# Tuning a helical minibinder against a thioredoxin domain-containing protein

The target was a thioredoxin domain-containing protein from a bacterium of the candidate phyla. Its binding site combined exposed loops with flanking helices that offered both nonpolar patches and basic side chains.

Target sequence: MKGTELPETSSRSAHPGSNPNASVTVVEYADLQCPACRATNERVVKPLLSQYGDRIRYEYRHFPLSSIHQYAFPAAEAAECAADQGRFWEFIEKAYERQDELDESALSDWAASLDIDMDLFRQCVQSRTKRQIVLNDYKEGRKAGVKGTPSFFVNGEKVPHDLNSLGSAINQLTNPPVPL

The starting binder had three helices and 73 residues: EEEEEEIEELFEEMGPLEELIEVLEMFIMQNKFLIEEYREAGKSDKEVIEIVSAHIKQSLKRLLKVIERILKR

Predicted structure:
């Protein structure tokens, strides 16, 4: 029997296109207002999940670049509020899809499009209950050597943010030795 | 105001000079990543310069406010 389906309070839940029981974990540190993160999601992350999803657990960690992205931290908090209602990854995709529209009201509009309880969502955002999760992710990313987004780690080792590098790292950790 | 508290919390264990270095490195790295992504997507050098310059202009406005805050520390 699989584990619980209760919502997790952090972004560490596995991407639904990945295997939560895989021994190899790919972690992305990213910023929802970051245009490079949006571009990498389309060009690298989606193909990676299509090609390697069965062999990896894929996780997202917040790394809001608040010094250059005014709404990155609020967007991360909003994603965690959506996660309380099982919509974390849908919020991530909506945020990237509509990234050019990000302003003070966009986060609520995006959440409303996900068929969730909007009173609960607004209460979560206004009470700032997700602030510490986002701060912890940022601080852990800094300790791990994240200098910008997106940054990728495979089993804790930093890997360049391109499909070939990520695929090579995954293959080295998941492919059995060539038979004699 | 909330915006300012979040920045303070993100850099609370860092002196103002260290914070200045960090935000400058962050700005440079992010634009480098964006350039790399658009080149890998097949955009011409001219297209990349135009798109990235627009993003630089937006993020500079925010960065300048943050630098002013660092100066007051």
């Amino acid at each position: 029997m699989k584990g619980t389906e209760l919502p997790e309070t952090s972004s560490r839940s596995a991407h639904p296109g990945s295997n939560p029981n895989a021994s190899v974990t790919v972690v992305e540190y990213a910023d929802l207002q970051c245009p490079a993160c949006r571009a990498t999601n389309e060009r690298v992350v989606k193909p990676l999940l299509s090609q390697y999803g069965d062999r990896i657990r894929y996780e997202y960690r917040h790394f809001p670049l608040s010094s250059i992205h005014q709404y990155a931290f609020p967007a991360a908090e909003a994603a965690e509020c959506a996660a309380d209602q099982g919509r974390f990854w849908e919020f991530i995709e909506k945020a990237y899809e509509r990234q050019d529209e990000l302003d003070e009201s966009a986060l609520s509009d995006w959440a409303a499009s996900l068929d969730i309880d909007m009173d609960l969502f607004r209460q979560c955002v206004q009470s700032r209950t997700k602030r510490q999760i986002v701060l912890n992710d940022y601080k852990e990313g800094r300790k791990a050597g994240v200098k910008g987004t997106p940054s990728f780690f495979v089993n804790g080792e930093k890997v360049p943010h391109d499909l070939n590098s990520l695929g090579s790292a995954i293959n080295q950790l998941t492919n059995p030795p060539v038979p004699l | 105001e909330e915006e300012e508290e979040e920045i303070e919390e993100l850099f609370e264990e860092m002196g103002p000079l260290e914070e200045l270095i960090e935000v400058l490195e962050m700005f440079i790295m992010q634009n480098k990543f964006l350039i790399e992504e658009y080149r890998e997507a097949g955009k011409s050098d001219k297209e990349v310069i135009e798109i990235v310059s627009a993003h630089i202009k937006q993020s500079l406005k925010r960065l300048l406010k943050v630098i002013e805050r660092i100066l007051k520390r």

Nothing was assayed; the structures and all effects on binding were model predictions. Each candidate was made from, and compared with, the parent sequence, meaning the best design up to that point. Mutated residues are always the binder's, and the partners they contact are the target's.

## The target's Ser66 loop and its surroundings

The first candidate combined Glu9 to Pro, Ser59 to Lys and Arg62 to Gln. Glu9 had paired with target Arg131, Ser59 had rested on Ile68, and Arg62 had hydrogen-bonded to the Ser66 backbone. Predicted affinity decreased sharply, and the pose changed. Pro9 and Gln62 held no lasting contact, while Lys59 only grazed Ser67 and Gln70. Proline may also have disturbed the first helix.

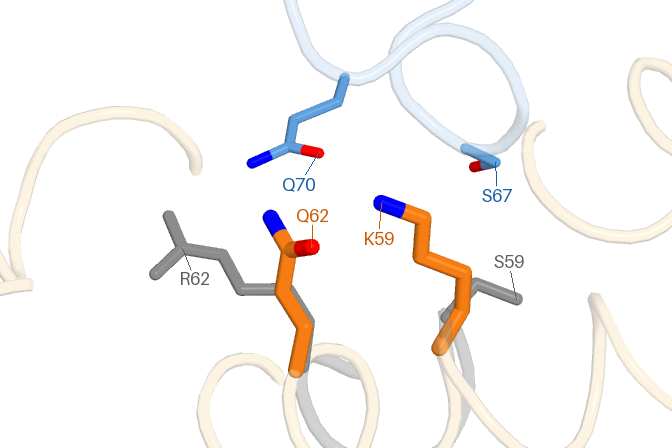
Arg62 to Gln and Ser59 to Lys near target Ser67 and Gln70, with the old binder laid onto the new pose (old side chains gray, new orange, target blue). Only one of the repeated predictions is pictured each time, with dashes for its possible hydrogen bonds; the description keeps to bonds found in a majority of the models.

Next came Glu12 to Gln, Glu22 to Gln and Gln30 to Phe. The glutamates had formed salt bridges with target Lys139 and Arg142, and Gln30 had hydrogen-bonded to Thr149. The set was predicted to impair binding severely. The binder could not be placed reliably, so any explanation is tentative, but phenylalanine may have been too nonpolar for a spot lined with polar groups.

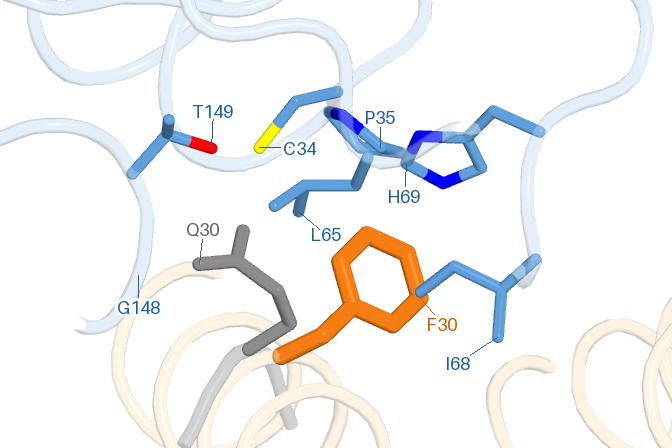
Gln30 to Phe, shown with target Leu65, Ile68, His69 and Thr149.

Leu10 to Ala was tried with Glu22 to Gln and Glu36 to Gln. Leu10 had nestled against target Phe73, Leu135 and Tyr138, Glu22 had paired with Arg142, and Glu36 had brushed His161. Predicted binding was reduced. Gln22 found a hydrogen bond to Tyr138 and Gln36 made no lasting contact. Ala10 hardly reached the hydrophobic patch, and leaving that surface uncovered was the likeliest cost.

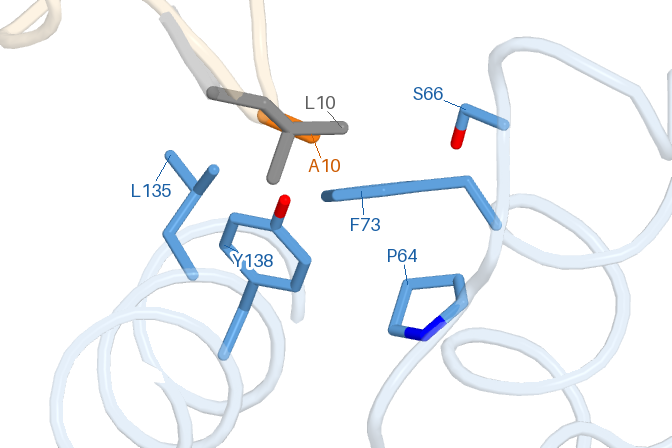
Leu10 to Ala beside target Phe73, Leu135 and Tyr138.

Another candidate carried Glu3 to Ser, Glu6 to Trp and Gln30 to Tyr. Glu3 had skimmed target Gln70, Glu6 had touched Phe73 and paired with Arg128, and Gln30 had bonded to Thr149. Predicted binding was essentially unchanged. Ser3 lost contact, Trp6 lay against Phe73 and Pro74, and Tyr30 exchanged Thr149 for a hydrogen bond to His69. An aromatic ring could therefore fit at position 30, perhaps provided it carried a polar group.

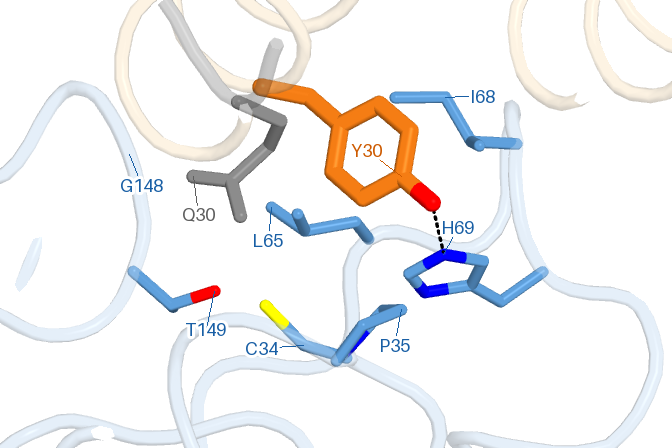
Gln30 to Tyr among target Cys34, Pro35, His69 and Thr149.

Leu10 to Met, Met26 to Glu and His55 to Tyr followed. Leu10 had covered the target's Phe73 patch, Met26 had touched Leu65, and His55 had touched Pro35. This combination was predicted to boost binding greatly and became the parent sequence. Met10 reached Ser66, and its backbone bonded to Arg142. Glu26 added hydrogen bonds to Ser67 and Tyr138, and Tyr55 added one to His69. Gaining polar partners while retaining most nonpolar contact probably helped, though no single mutation could be credited.

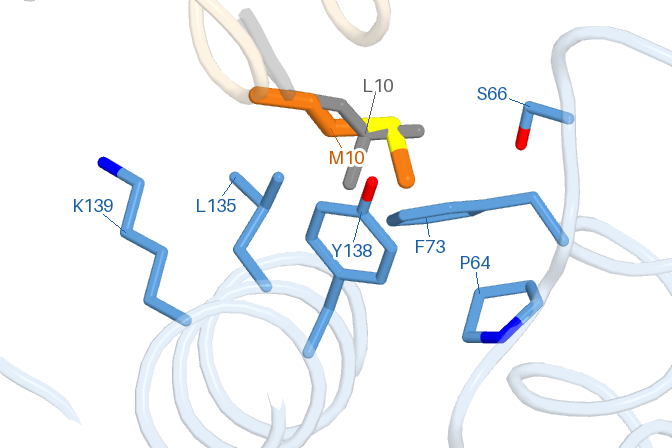
Leu10 to Met with target Ser66, Phe73, Leu135 and Tyr138.

## The binder's second helix and its neighbors

Glu26 to Arg, Phe33 to Glu and Glu37 to Asp were introduced together. Glu26 had bonded to target Ser67 and Tyr138, Phe33 had covered Gly148 through Pro150, and Glu37 had engaged Thr40 and Arg43. The candidate came out behind in the prediction. Arg26 lost Ser67 and brought positive charge close to Arg142, while Glu33 and Asp37 scarcely met the target. Charge repulsion, lost nonpolar cover and a shorter acid were all plausible costs.

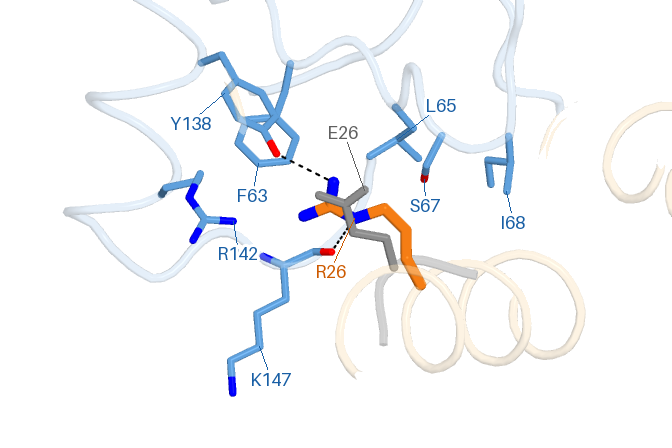
Glu26 to Arg near target Ser67, Tyr138, Arg142 and Lys147.

The next mutations were Met14 to Leu, Phe33 to Ile and Glu40 to Ala. Met14 and Glu40 had only brushed target Arg142 and Arg43, respectively, whereas Phe33 had spanned Gly148, Thr149, Pro150 and His161. Predicted affinity increased, and all three were carried forward. Leu14 remained marginal, Ile33 kept Gly148 and Thr149, Ala40 settled against Arg43, and binder Glu22 gained a salt bridge to Lys147. Smaller side chains may have seated the helix better, but the contacts offered no clear explanation.

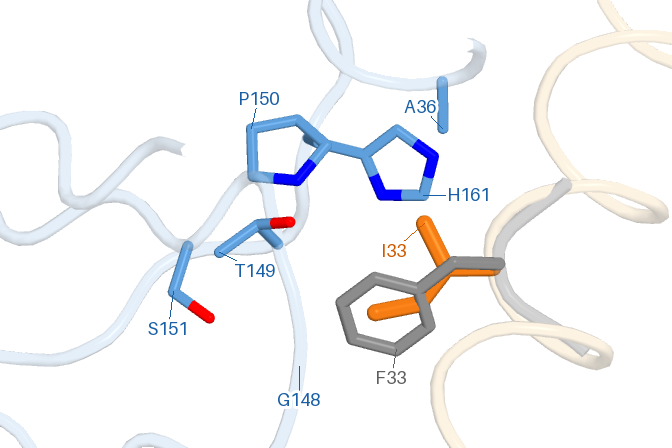
Phe33 to Ile beside target Gly148, Thr149, Pro150 and His161.

Glu12 to Gln and Glu22 to Gln returned, now with Tyr38 to Trp. The acids had paired with target Lys139 and Lys147, and Tyr38 had grazed Pro35 and Ala39. The prediction came out about level, so the parent sequence stayed. Gln12 let go, Gln22 hydrogen-bonded to Tyr138 and Arg142, and Trp38 leaned on Ala39. Those salt bridges seemed replaceable, which cast further suspicion on Phe30 in the second candidate.

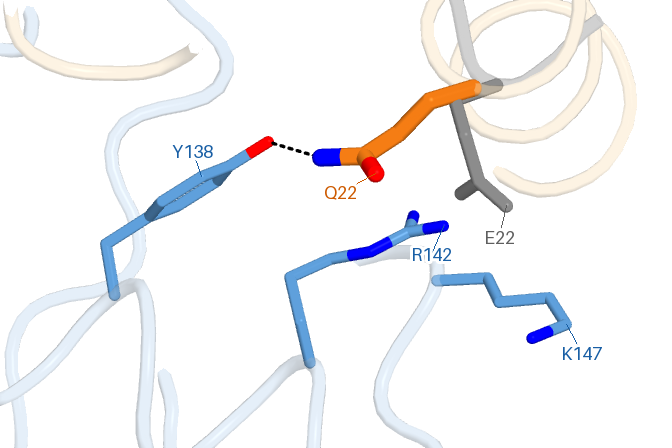
Glu22 to Gln with target Tyr138, Arg142 and Lys147.

Glu37 to Lys was paired with Arg62 to Ser. Glu37 had held target Thr40 and Arg43, and Arg62 had bonded to the Ser66 backbone while lying along Ile68 and Gln70. The pair was predicted to diminish binding. Lys37 kept a bond to Thr40 and gained His161, but gave up Arg43; Ser62 retained only Ile68. Either the lost salt bridge or the weaker grip on the loop could have been responsible.

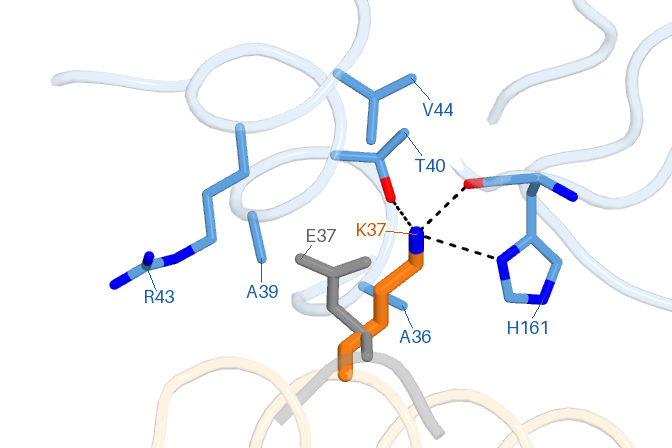
Glu37 to Lys near target Thr40, Arg43 and His161.

## The binder's first helix and connecting loop

Glu6 to Ile came with Glu13 to Asp. Glu6 had touched target Phe73 and paired with Arg128, but also sat near the like-charged Glu77; Glu13 had no lasting partner. Predicted binding was improved, making this the parent sequence. Ile6 fitted against Phe73, Pro74 and Arg128, and Asp13 formed a salt bridge with Arg142. Relieved repulsion, added nonpolar contact and the new charge pair may each have contributed.

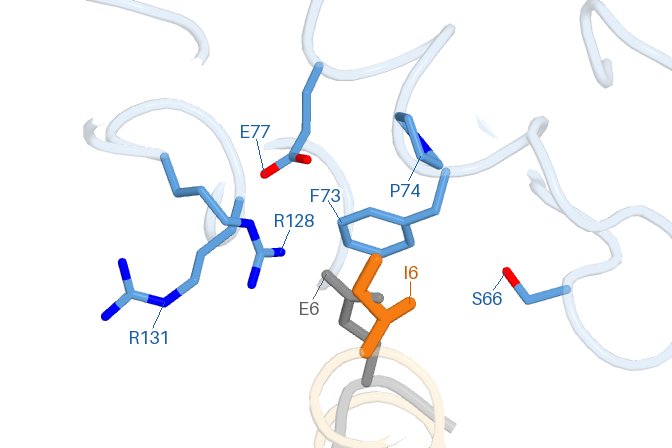
Glu6 to Ile among target Phe73, Pro74, Glu77 and Arg128.

Then came Met10 to Ala, Phe11 to Gln and Leu14 to Met. Met10 had stretched across target Pro64, Ser66, Phe73, Leu135 and Tyr138, with Phe11 on Tyr138 and Leu14 on Arg142. Predicted affinity decreased. Ala10 only skimmed Leu135, Gln11 lost contact, and Met14 hardly reached Arg142. As with the earlier alanine, this suggested that position 10 needed a sizable hydrophobic side chain.

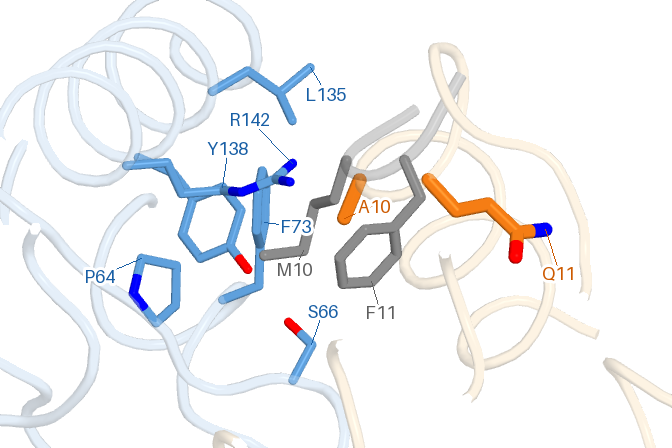
Met10 to Ala and Phe11 to Gln near target Phe73, Leu135 and Tyr138.

## Around target Thr149, Arg43 and Pro35

Ile33 to Phe and Ala40 to Glu restored two starting residues, alongside Lys72 to Arg. Ile33 had contacted target Gly148, Thr149 and His161, Ala40 had by now only grazed Arg43, and Lys72 had no lasting partner. The candidate fell behind in the prediction. Phe33 regained Pro150, Glu40 paired with Arg43, and Arg72 stayed unengaged. These contacts did not explain the decline, although it agreed with the earlier gain when Ile33 and Ala40 arrived together.

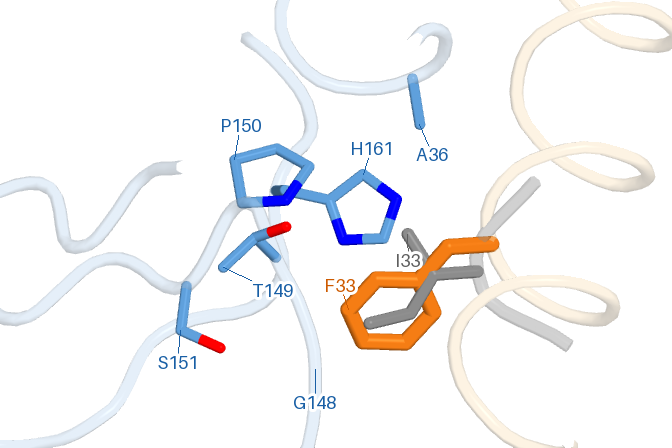
Ile33 to Phe beside target Gly148, Thr149, Pro150 and His161.

Glu3 to Thr was combined with Glu37 to Gln. Glu3 had hydrogen-bonded to target Gln70, and Glu37 had bonded to Thr40 and paired with Arg43. Predicted binding was greatly reduced, and no dependable pose emerged. Since a candidate with Ser3 had been tolerated, losing the charge at position 37 seemed the likelier cause, though this remained uncertain.

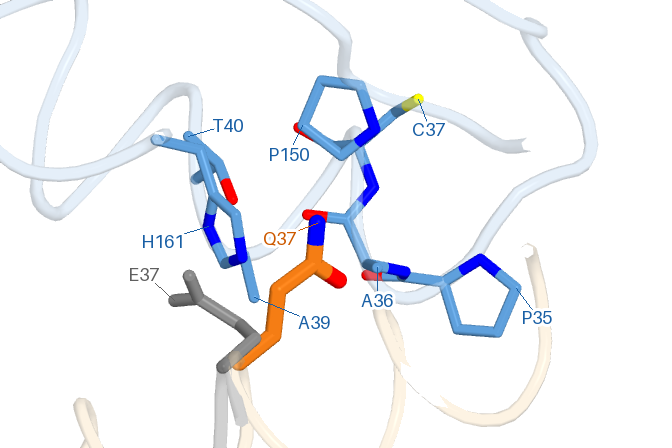
Glu37 to Gln near target Ala36, Ala39 and Thr40, with the variant laid onto the earlier design's pose.

The following candidate had Asp13 to Asn, Glu25 to Asp and Leu34 to Phe. Asp13 and Glu25 had formed salt bridges with target Arg142 and Lys147, and Leu34 had rested on Pro35 and Ala36. These mutations were predicted to impair binding. Asn13 disengaged, Asp25 fell short of pairing with Lys147, and Phe34 found no additional partners. The lost charge pairs probably mattered, even though binder Glu22 picked up Arg142.

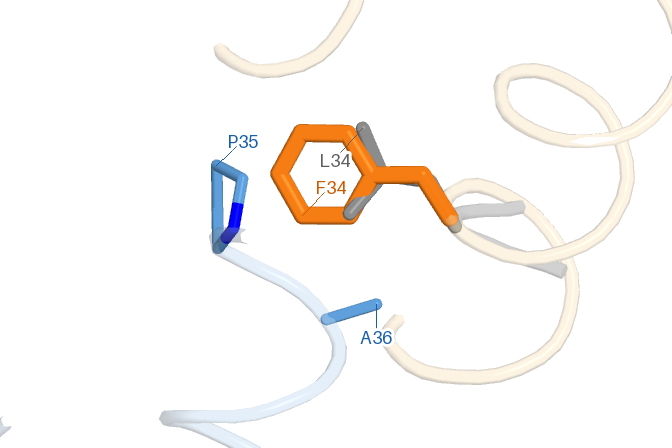
Leu34 to Phe against target Pro35 and Ala36.

## The binder's third and first helices

Ile33 to Arg, Arg62 to Lys and Leu63 to Lys were tested as a set. Ile33 had covered target Gly148 and Thr149, Arg62 had followed the loop from Ser66 to Gln70, and Leu63 had shared a backbone hydrogen bond with Ser67. Predicted affinity decreased steeply. Lys62 preserved the arginine's contacts and Lys63 bonded to Ser67. Arg33 bonded to the Pro150 backbone but approached Lys158, so repulsion there was one plausible cause.

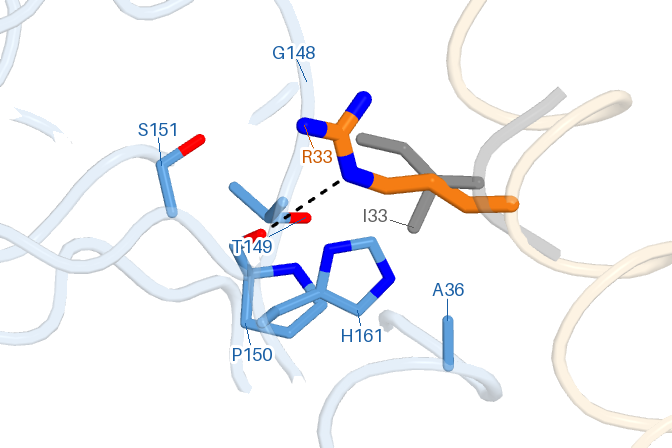
Ile33 to Arg with target Gly148, Thr149, Pro150 and His161.

Phe11 to Tyr accompanied Arg62 to Asn. Phe11 had leaned on target Tyr138, and Arg62 had bonded to the Ser66 backbone. Predicted binding was about the same, and neither mutation was kept. Tyr11 added a hydrogen bond to Tyr138, while Asn62 bonded to the Ile68 backbone instead. Arginine thus appeared replaceable when another side chain could hold the loop's backbone.

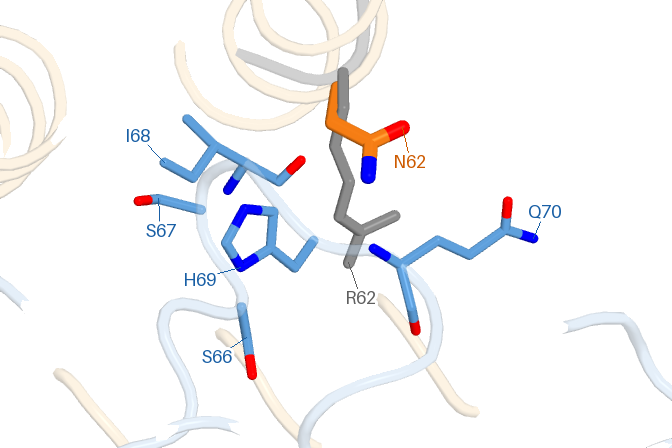
Arg62 to Asn along target Ser66 through Gln70.

Ile7 to Asn, Glu9 to Val and Asp13 to Ala were then combined. Ile7 had touched target Ser66, while Glu9 and Asp13 had paired with Arg131 and Arg142. The changes were predicted to diminish binding. Asn7 only brushed Ser66, Val9 kept just Leu135, and Ala13 made no lasting contact. Binder Met10 also lost Pro64 and Ser66, suggesting that the first helix had loosened.

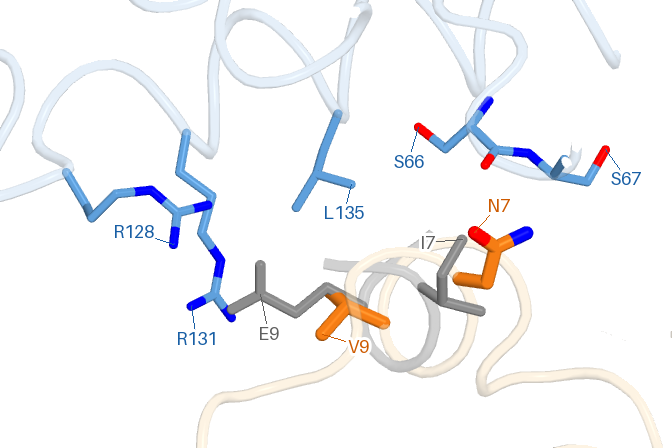
Glu9 to Val and Ile7 to Asn near target Ser66, Arg131 and Leu135.

## What the target favored

The best design overall carried Ile6, Met10, Asp13, Leu14, Glu26, Ile33, Ala40 and Tyr55. It came out far ahead of the start in the prediction, with a confidently modelled interface.

Final sequence: EEEEEIIEEMFEDLGPLEELIEVLEEFIMQNKILIEEYRAAGKSDKEVIEIVSAYIKQSLKRLLKVIERILKR

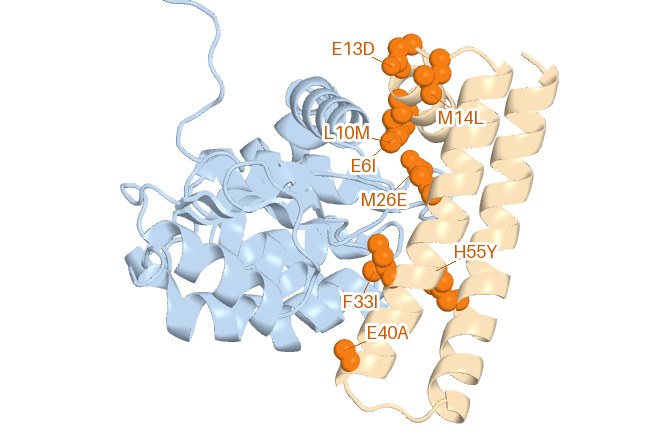
The final complex, with the target pale blue, the binder pale orange and side chains that differ from the start as orange spheres.

Because mutations came in groups, individual preferences were inferred. The predictions favored hydrophobic side chains at binder positions 6 and 10 over target Phe73, Leu135 and Tyr138, and a compact nonpolar residue at 33 against Gly148 and Thr149. They favored hydrogen-bonding groups at 26, 30, 55 and 62 to hold the target's Ser66 loop, Tyr138 and Thr149.

Acids at binder positions 9, 13, 25 and 37 suited the target's basic side chains, especially Glu37 facing Arg43, whose every replacement came in a candidate that fell behind. The predictions argued against alanine at 10, proline at 9, phenylalanine at 30, either charge at 33, and positive charge at 26 or 37.